An asparagine in one of the target's helices, just before a short loop, marked this binding site, with tyrosines and isoleucines forming a largely hydrophobic surface beside it. The target was a bacterial outer membrane lipoprotein-sorting protein, possibly a single domain of it, and the binder was a nanobody of 115 residues. All structures and outcomes here were predicted by computation, and none was measured in an assay.

Target sequence: MELNEIMNELKSLGTERTKKIYISNGAKEPVFGVTISAMKPIFKKIKYNQPLAEQLYATGNYDAMYLAGMIAKKN

Starting nanobody: QVQLVESGGGLVQAGGSLRLSCAASGFTDPPIITAWYRQAPGKEREWVAAIDSLTGSTKYADSVKGRFTISRDNAKNTVYLQMNSLKPEDTAVYYCYVIADDEYWGQGTQVTVSA

A model of the two together, with the target as the first chain:
Amino acid sequence: MELNEIMNELKSLGTERTKKIYISNGAKEPVFGVTISAMKPIFKKIKYNQPLAEQLYATGNYDAMYLAGMIAKKN
Amino acid sequence: QVQLVESGGGLVQAGGSLRLSCAASGFTDPPIITAWYRQAPGKEREWVAAIDSLTGSTKYADSVKGRFTISRDNAKNTVYLQMNSLKPEDTAVYYCYVIADDEYWGQGTQVTVSA
Repeated sequence: MELNEIMNELKSLGTERTKKIYISNGAKEPVFGVTISAMKPIFKKIKYNQPLAEQLYATGNYDAMYLAGMIAKKN
Repeated sequence: QVQLVESGGGLVQAGGSLRLSCAASGFTDPPIITAWYRQAPGKEREWVAAIDSLTGSTKYADSVKGRFTISRDNAKNTVYLQMNSLKPEDTAVYYCYVIADDEYWGQGTQVTVSA
């Protein structure tokens, strides 16, 4: 998956409930509000990809930055 | 098996200090946010402080700013709440709350601040 596809999918997976929970606990906009469970199918498709993790982190989007952490590490 | 083990509560005189610990284990994915909530008898549970593992940012409720400090030891997967200058109004059960793959609550630890 490419960066734009990932960002569009994260946006579609976000919910206001989860976004409010994250922001209430200190997350800073922009936030889509995507749970880890909702991200896992994306992670399984990408697996580990350090260059893509750096691109995701650079977006500054809270959910994308978390996904960046998932795809940057070895399990 | 996710486990949250809270400790450090107790009885203390006003002006005193306590340090709460929340040791987390069993997470497949790292937590996103760890927070402390508290609930006094007959009151709603209220948010106290949070630390974001993603950014390292901390945030505090106005009622505890300058007195409480939240911190994280990544090697021990433990979050601390240092509570200084305690007041009787801080008396509550303090709950560790973790956002990860799901939301998790600890069982709570009692903090009692006597005048």

Residues were numbered sequentially along each chain, without an antibody numbering scheme. In the starting model, that asparagine, the target's Asn25, took hydrogen bonds from the nanobody's framework residues Tyr37 and Trp47, while the binding loops CDR1, CDR2 and CDR3 covered the surface around it. Every substitution was made in the nanobody, on the best design so far.

Pro30Phe, in CDR1, was predicted to leave binding about the same. Proline made a backbone hydrogen bond to the target's Tyr66, and phenylalanine kept it while laying its ring against Tyr66 and Gly69. The extra contact brought no evident benefit, and proline stayed.

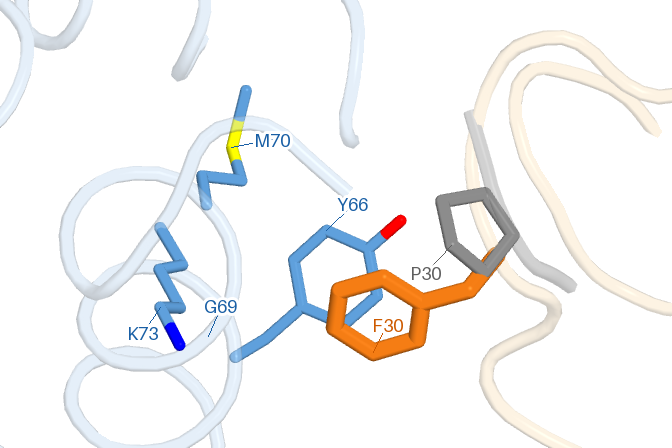
Pro30Phe near the target's Tyr66 and Gly69, with the old side chain in gray, the new one in orange and target residues in blue. Throughout, dashed lines are the polar contacts of just the one model drawn; a bond that most other predictions lack is treated as absent in the text.

Ile33Trp in CDR1 with Asp52Gly in CDR2 scored far below the starting design. Ile33 had rested against the target's Tyr22 and Asn25, and Asp52 had hydrogen-bonded to its Tyr62. The variant could not be placed reliably on the target. Crowding by tryptophan, loss of the aspartate's bond, or both could have been responsible.

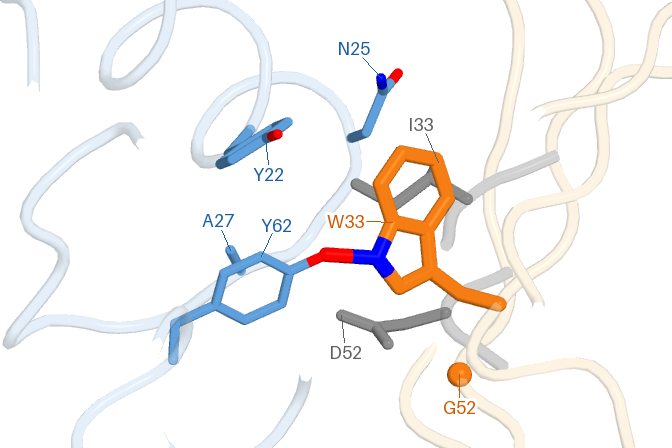
Ile33Trp and Asp52Gly with the target's Tyr22, Asn25 and Tyr62.

Ile32Asp, in CDR1, was expected to hurt binding severely. Isoleucine had nestled among the target's Tyr22, Ile36, Tyr62 and Tyr66, and with aspartate no convincing complex emerged. Burying a carboxylate among such residues would strip it of water, which probably explained the result.

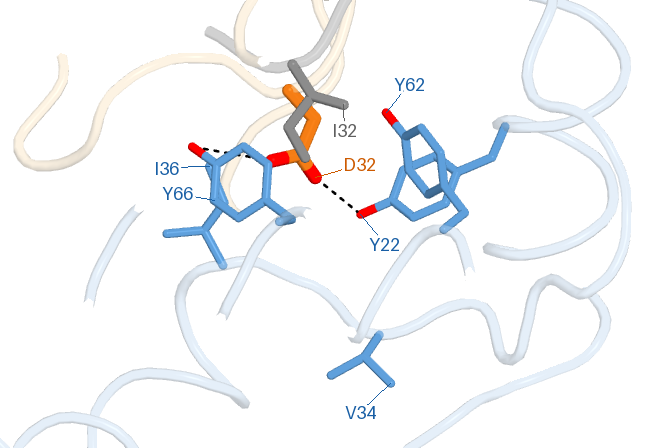
Ile32Asp among the target's Tyr22, Ile36, Tyr62 and Tyr66.

Leu54Ser, in CDR2, was predicted to improve binding, and this became the best design so far. Leucine had pressed against the target's Tyr62, Met65 and Tyr66, whereas serine only grazed Tyr57, Met65 and Tyr66. A salt bridge from the nanobody's Glu103 to the target's Arg17 also disappeared. These losses did not explain the gain, although a smaller side chain may have let the loop settle more comfortably.

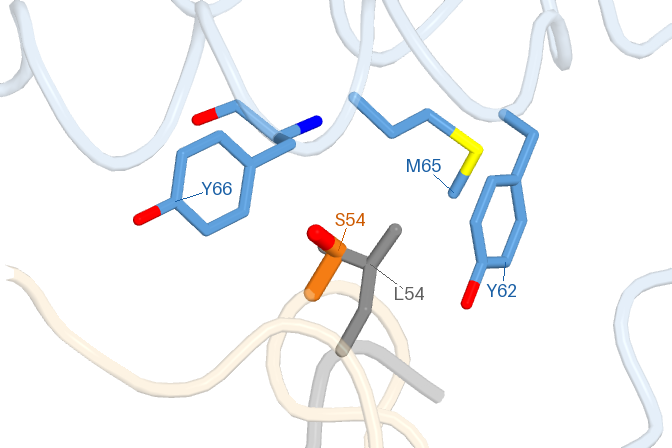
Leu54Ser beside the target's Tyr62, Met65 and Tyr66.

Ile33Arg scored far below the Ser54 design. Isoleucine now touched the target's Tyr62 as well as Tyr22 and Asn25, and arginine left the binding mode uncertain. A long, charged side chain probably found neither room nor a compensating charge there.

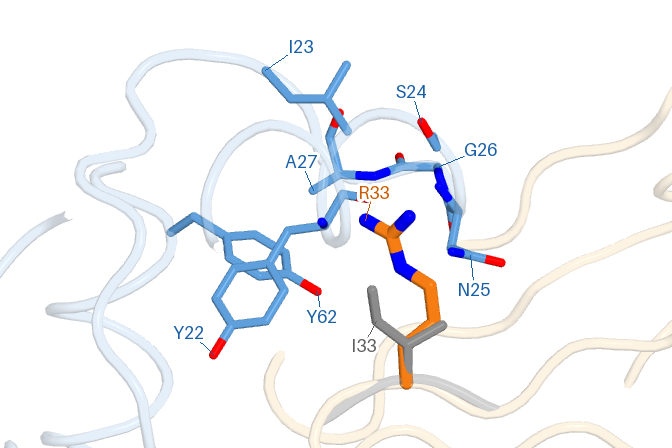
Ile33Arg laid onto the earlier design's pose, near the target's Tyr22, Asn25 and Tyr62.

Together, Asp29Asn and Ala35Thr, both in CDR1, were predicted to impair binding greatly. Asp29 had lain against the target's Ile36 and formed a salt bridge with Lys40, while Ala35 just reached Asn25. No dependable model of the complex resulted. Neutral asparagine could not keep a salt bridge, and threonine may have crowded Asn25, but their effects were not separated.

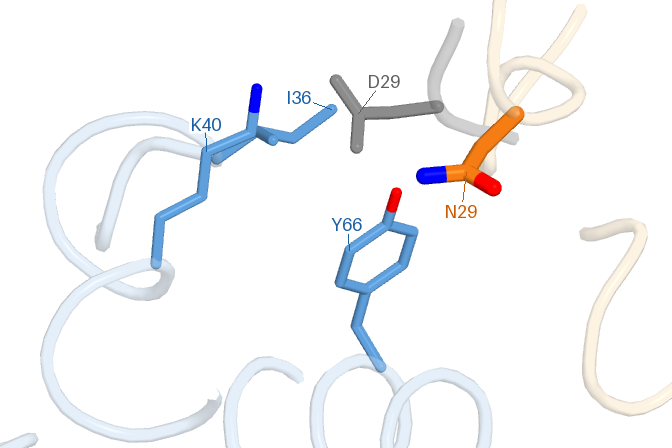
Asp29Asn laid onto the earlier design's pose, with the target's Ile36 and Lys40.

Ile99Trp, in CDR3, was expected to hurt badly. Isoleucine had fitted against the target's Tyr22 and Asn25, and the tryptophan variant had no trustworthy placement. The indole was hydrophobic too, but likely too large for the space beside this helix.

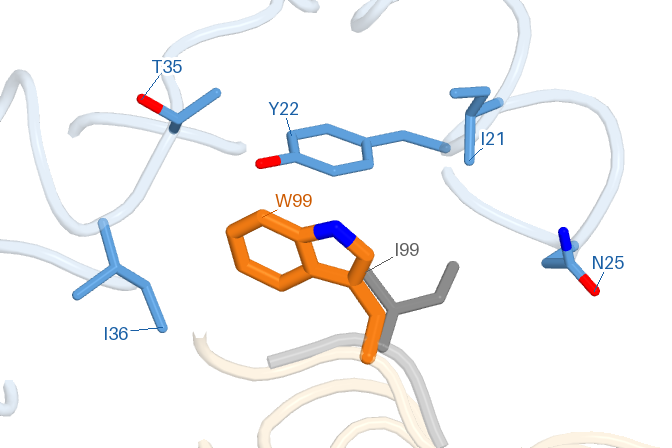
Ile99Trp laid onto the earlier design's pose, near the target's Ile21, Tyr22 and Asn25.

With Tyr97His, also in CDR3, the design scored far below the best so far. Tyrosine had leaned on the target's Asn25, and with histidine the nanobody's position became doubtful. The smaller, more polar ring may have covered the asparagine poorly or given less support to neighbouring nanobody residues.

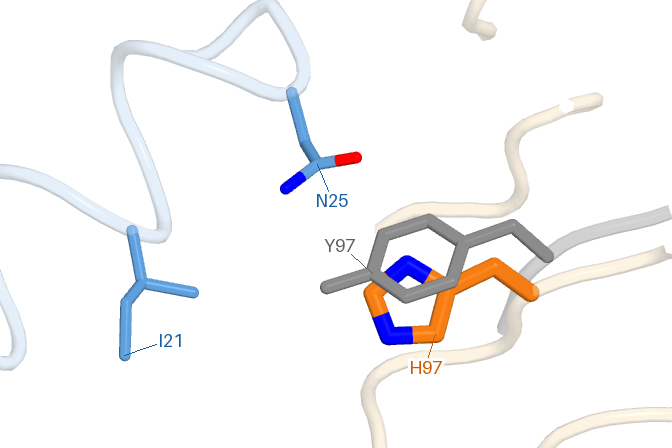
Tyr97His beside the target's Ile21 and Asn25.

The pair Ile33Leu and Ile99Leu was predicted to improve binding greatly, and both joined Ser54 in the best design so far. Position 33 went from touching the target's Tyr22, Asn25 and Tyr62 to touching Asn25 alone. Position 99 shifted from Tyr22 and Asn25 to Ile21 and Tyr22. Elsewhere, the nanobody gained hydrogen bonds from Trp47 to the backbone of Asn25, from Tyr97 to Asn25, and from Asp101 to the backbone of Ile36.

Leucine has the same volume as isoleucine but branches one carbon farther from the backbone. That change of shape may have seated the nanobody so that its polar groups lined up better. Neither substitution was tried alone, so the credit belonged to the pair.

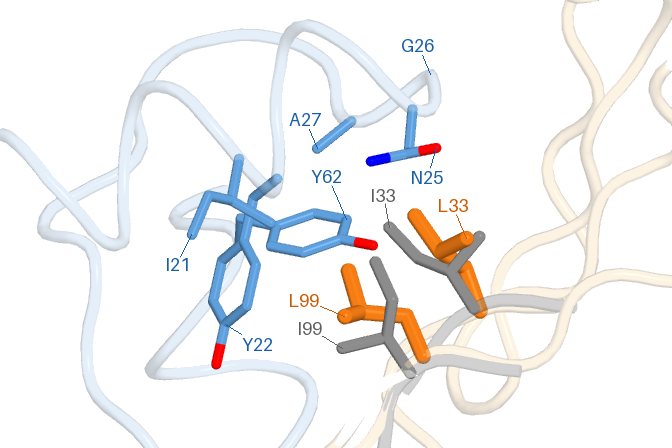
Ile33Leu and Ile99Leu around the target's Ile21, Tyr22 and Asn25.

Leu33Arg combined with Thr55Glu, in CDR2, scored far below this new best design. Leu33 had contacted the target's Asn25, and Thr55 its Tyr57 and Met65. With both positions charged, no credible complex was found. Arginine at 33 had already fared poorly alone, so little could be concluded about the glutamate.

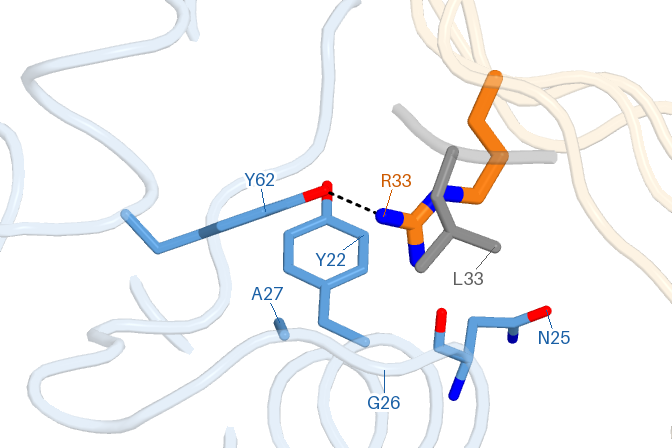
Leu33Arg near the target's Tyr22, Asn25 and Tyr62.

Asp101Ala, in CDR3, was predicted to impair binding sharply. Aspartate had sat against the target's Ile36 and Ser37, hydrogen-bonding to the backbone of both and also to the serine's side chain. Alanine merely brushed Ile36. Backbone NH groups near the start of a helix often lack partners, and a carboxylate suits them well, so removing it probably cost the nanobody an anchor.

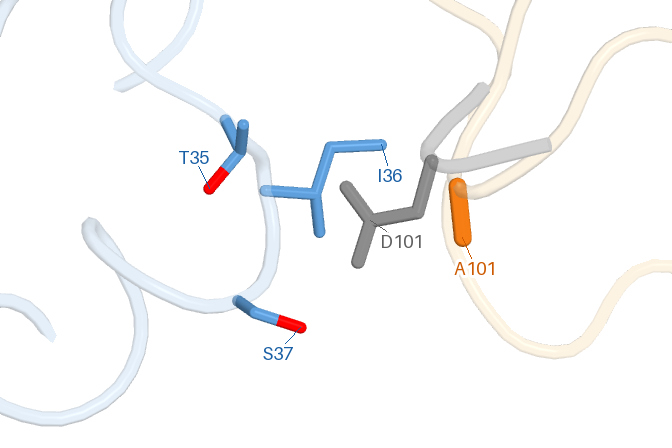
Asp101Ala with the target's Thr35, Ile36 and Ser37.

Leu33Val was expected to hurt, though more moderately. Valine still touched the target's Asn25, but the nanobody's Trp47 lost its hydrogen bond to that residue's backbone. Shorter than leucine and branched close to the backbone, valine may have filled the space less well.

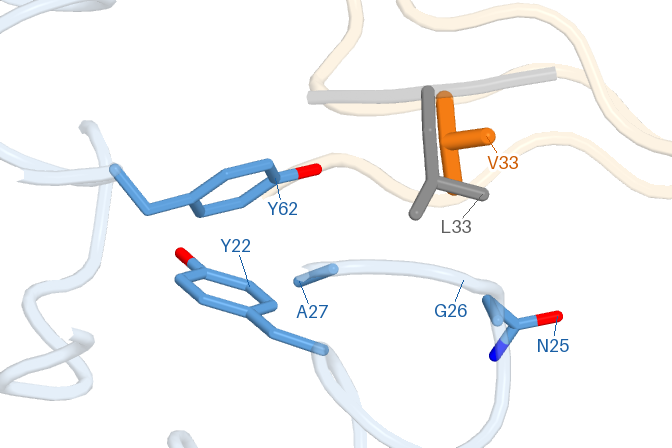
Leu33Val beside the target's Asn25, Gly26 and Ala27.

Ala100Arg, in CDR3, scored below the best design so far. Alanine had hardly reached the target's Ile36. Arginine made fuller contact with it but brought a positive charge close to the target's Lys40, and the Trp47 bond to the Asn25 backbone was again missing. Repulsion plausibly outweighed the added packing.

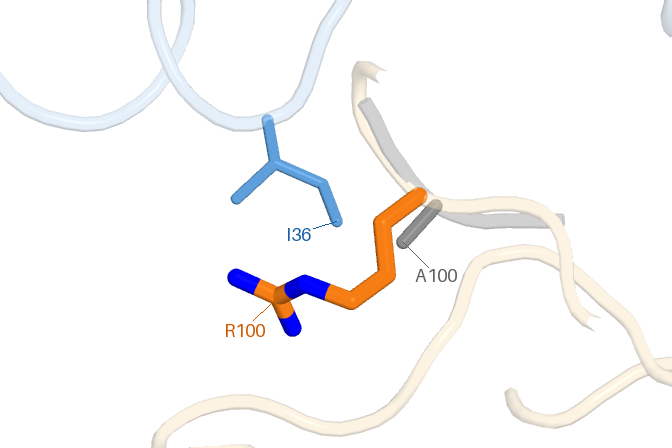
Ala100Arg next to the target's Ile36.

Ile32Tyr with the reversion Ser54Leu was predicted to impair binding severely. Ile32 had occupied the patch formed by the target's Tyr22, Ile36, Tyr62 and Tyr66, and Ser54 had only skimmed Tyr57, Met65 and Tyr66. The variant's placement was unreliable. Since the starting design had accommodated Leu54, an oversized tyrosine seemed the likelier cause, though it was not tested alone.

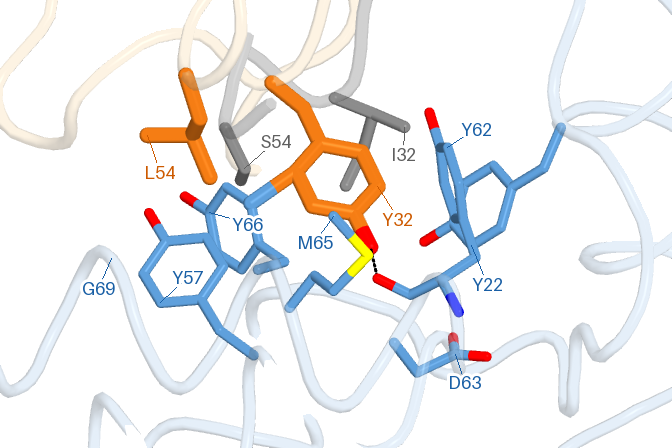
Ile32Tyr and Ser54Leu with the target's Tyr22, Tyr62, Met65 and Tyr66.

A design carrying Leu99Met and Asp101Thr scored far below the best so far. Leu99 had packed against the target's Ile21 and Tyr22, and Asp101 had bonded to Ile36 and Ser37. No clear binding mode remained. Given the alanine result, losing the carboxylate might have been enough, which left the effect of methionine unknown.

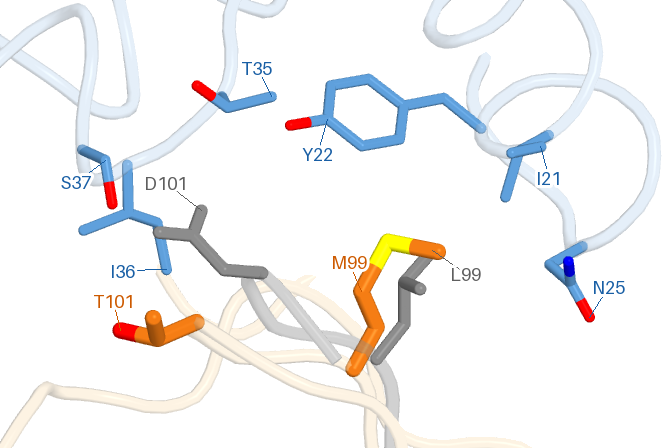
Leu99Met and Asp101Thr laid onto the earlier design's pose, with the target's Ile21, Tyr22, Ile36 and Ser37.

Pro30Ile was expected neither to help nor to hurt appreciably, and proline was retained. Like phenylalanine, isoleucine preserved the backbone hydrogen bond to the target's Tyr66, which needed no particular side chain. The Trp47 bond to the Asn25 backbone vanished here too, so its loss alone probably did not explain the declines with Val33 and Arg100.

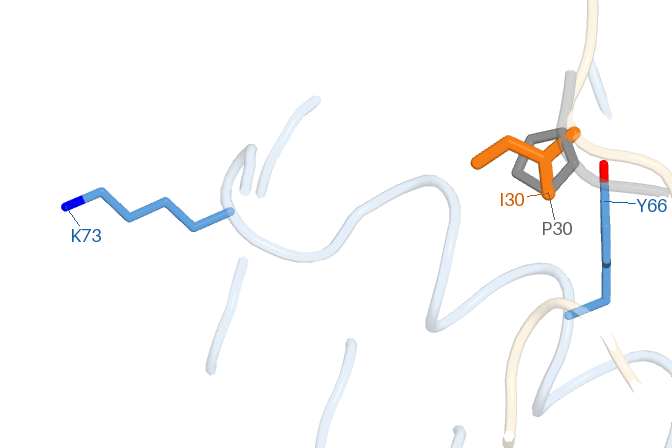
Pro30Ile near the target's Tyr66 and Lys73.

Asp101Gln was predicted to impair binding greatly. In place of aspartate's hydrogen bonds to the target's Ile36 and Ser37, glutamine made only glancing contact with those residues and Lys40. Polarity was apparently insufficient, and the site seemed to need aspartate's short reach, its charge, or both.

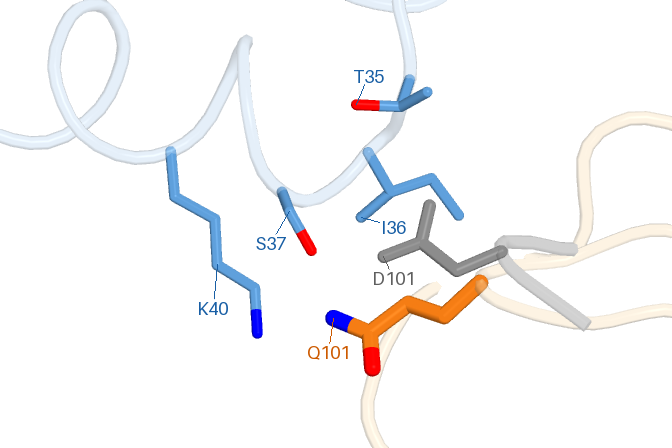
Asp101Gln with the target's Ile36, Ser37 and Lys40.

The best design overall carried Ile33Leu, Leu54Ser and Ile99Leu. It scored far above the starting nanobody, although its predicted interface was only moderately certain.

Final nanobody: QVQLVESGGGLVQAGGSLRLSCAASGFTDPPILTAWYRQAPGKEREWVAAIDSSTGSTKYADSVKGRFTISRDNAKNTVYLQMNSLKPEDTAVYYCYVLADDEYWGQGTQVTVSA

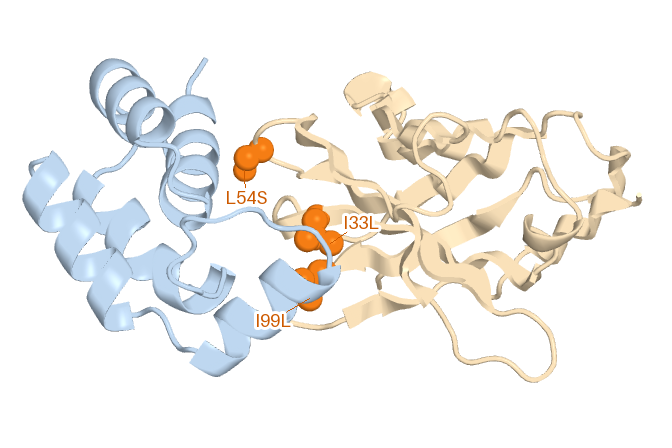
The final complex, with the target in pale blue, the nanobody in pale orange and the side chains that differ from the start as orange spheres.

The predictions favored a binder that surrounded the target's Asn25 with hydrogen-bonding aromatics, here Tyr37, Trp47 and Tyr97, and met the hydrophobic surface beside it with medium-sized aliphatic side chains. That meant isoleucine at 32, among the target's tyrosines and Ile36, and leucines together at 33 and 99. Aspartate at 101, bonded to the target's Ile36 and Ser37, was preferred to every replacement tried. The nanobody's Asp29 and Asp52 also held polar contacts, with Lys40 and Tyr62 respectively, though neither was changed alone. Serine was favored over leucine at 54, and position 30 tolerated both hydrophobic replacements.

The predictions argued against charged side chains at 32 or 33, large aromatics at 99 and probably at 32 and 33, valine at 33, histidine at 97, and a positive charge near the target's Lys40. Above all, they favored a close fit of shape and well-placed hydrogen bonds over added bulk.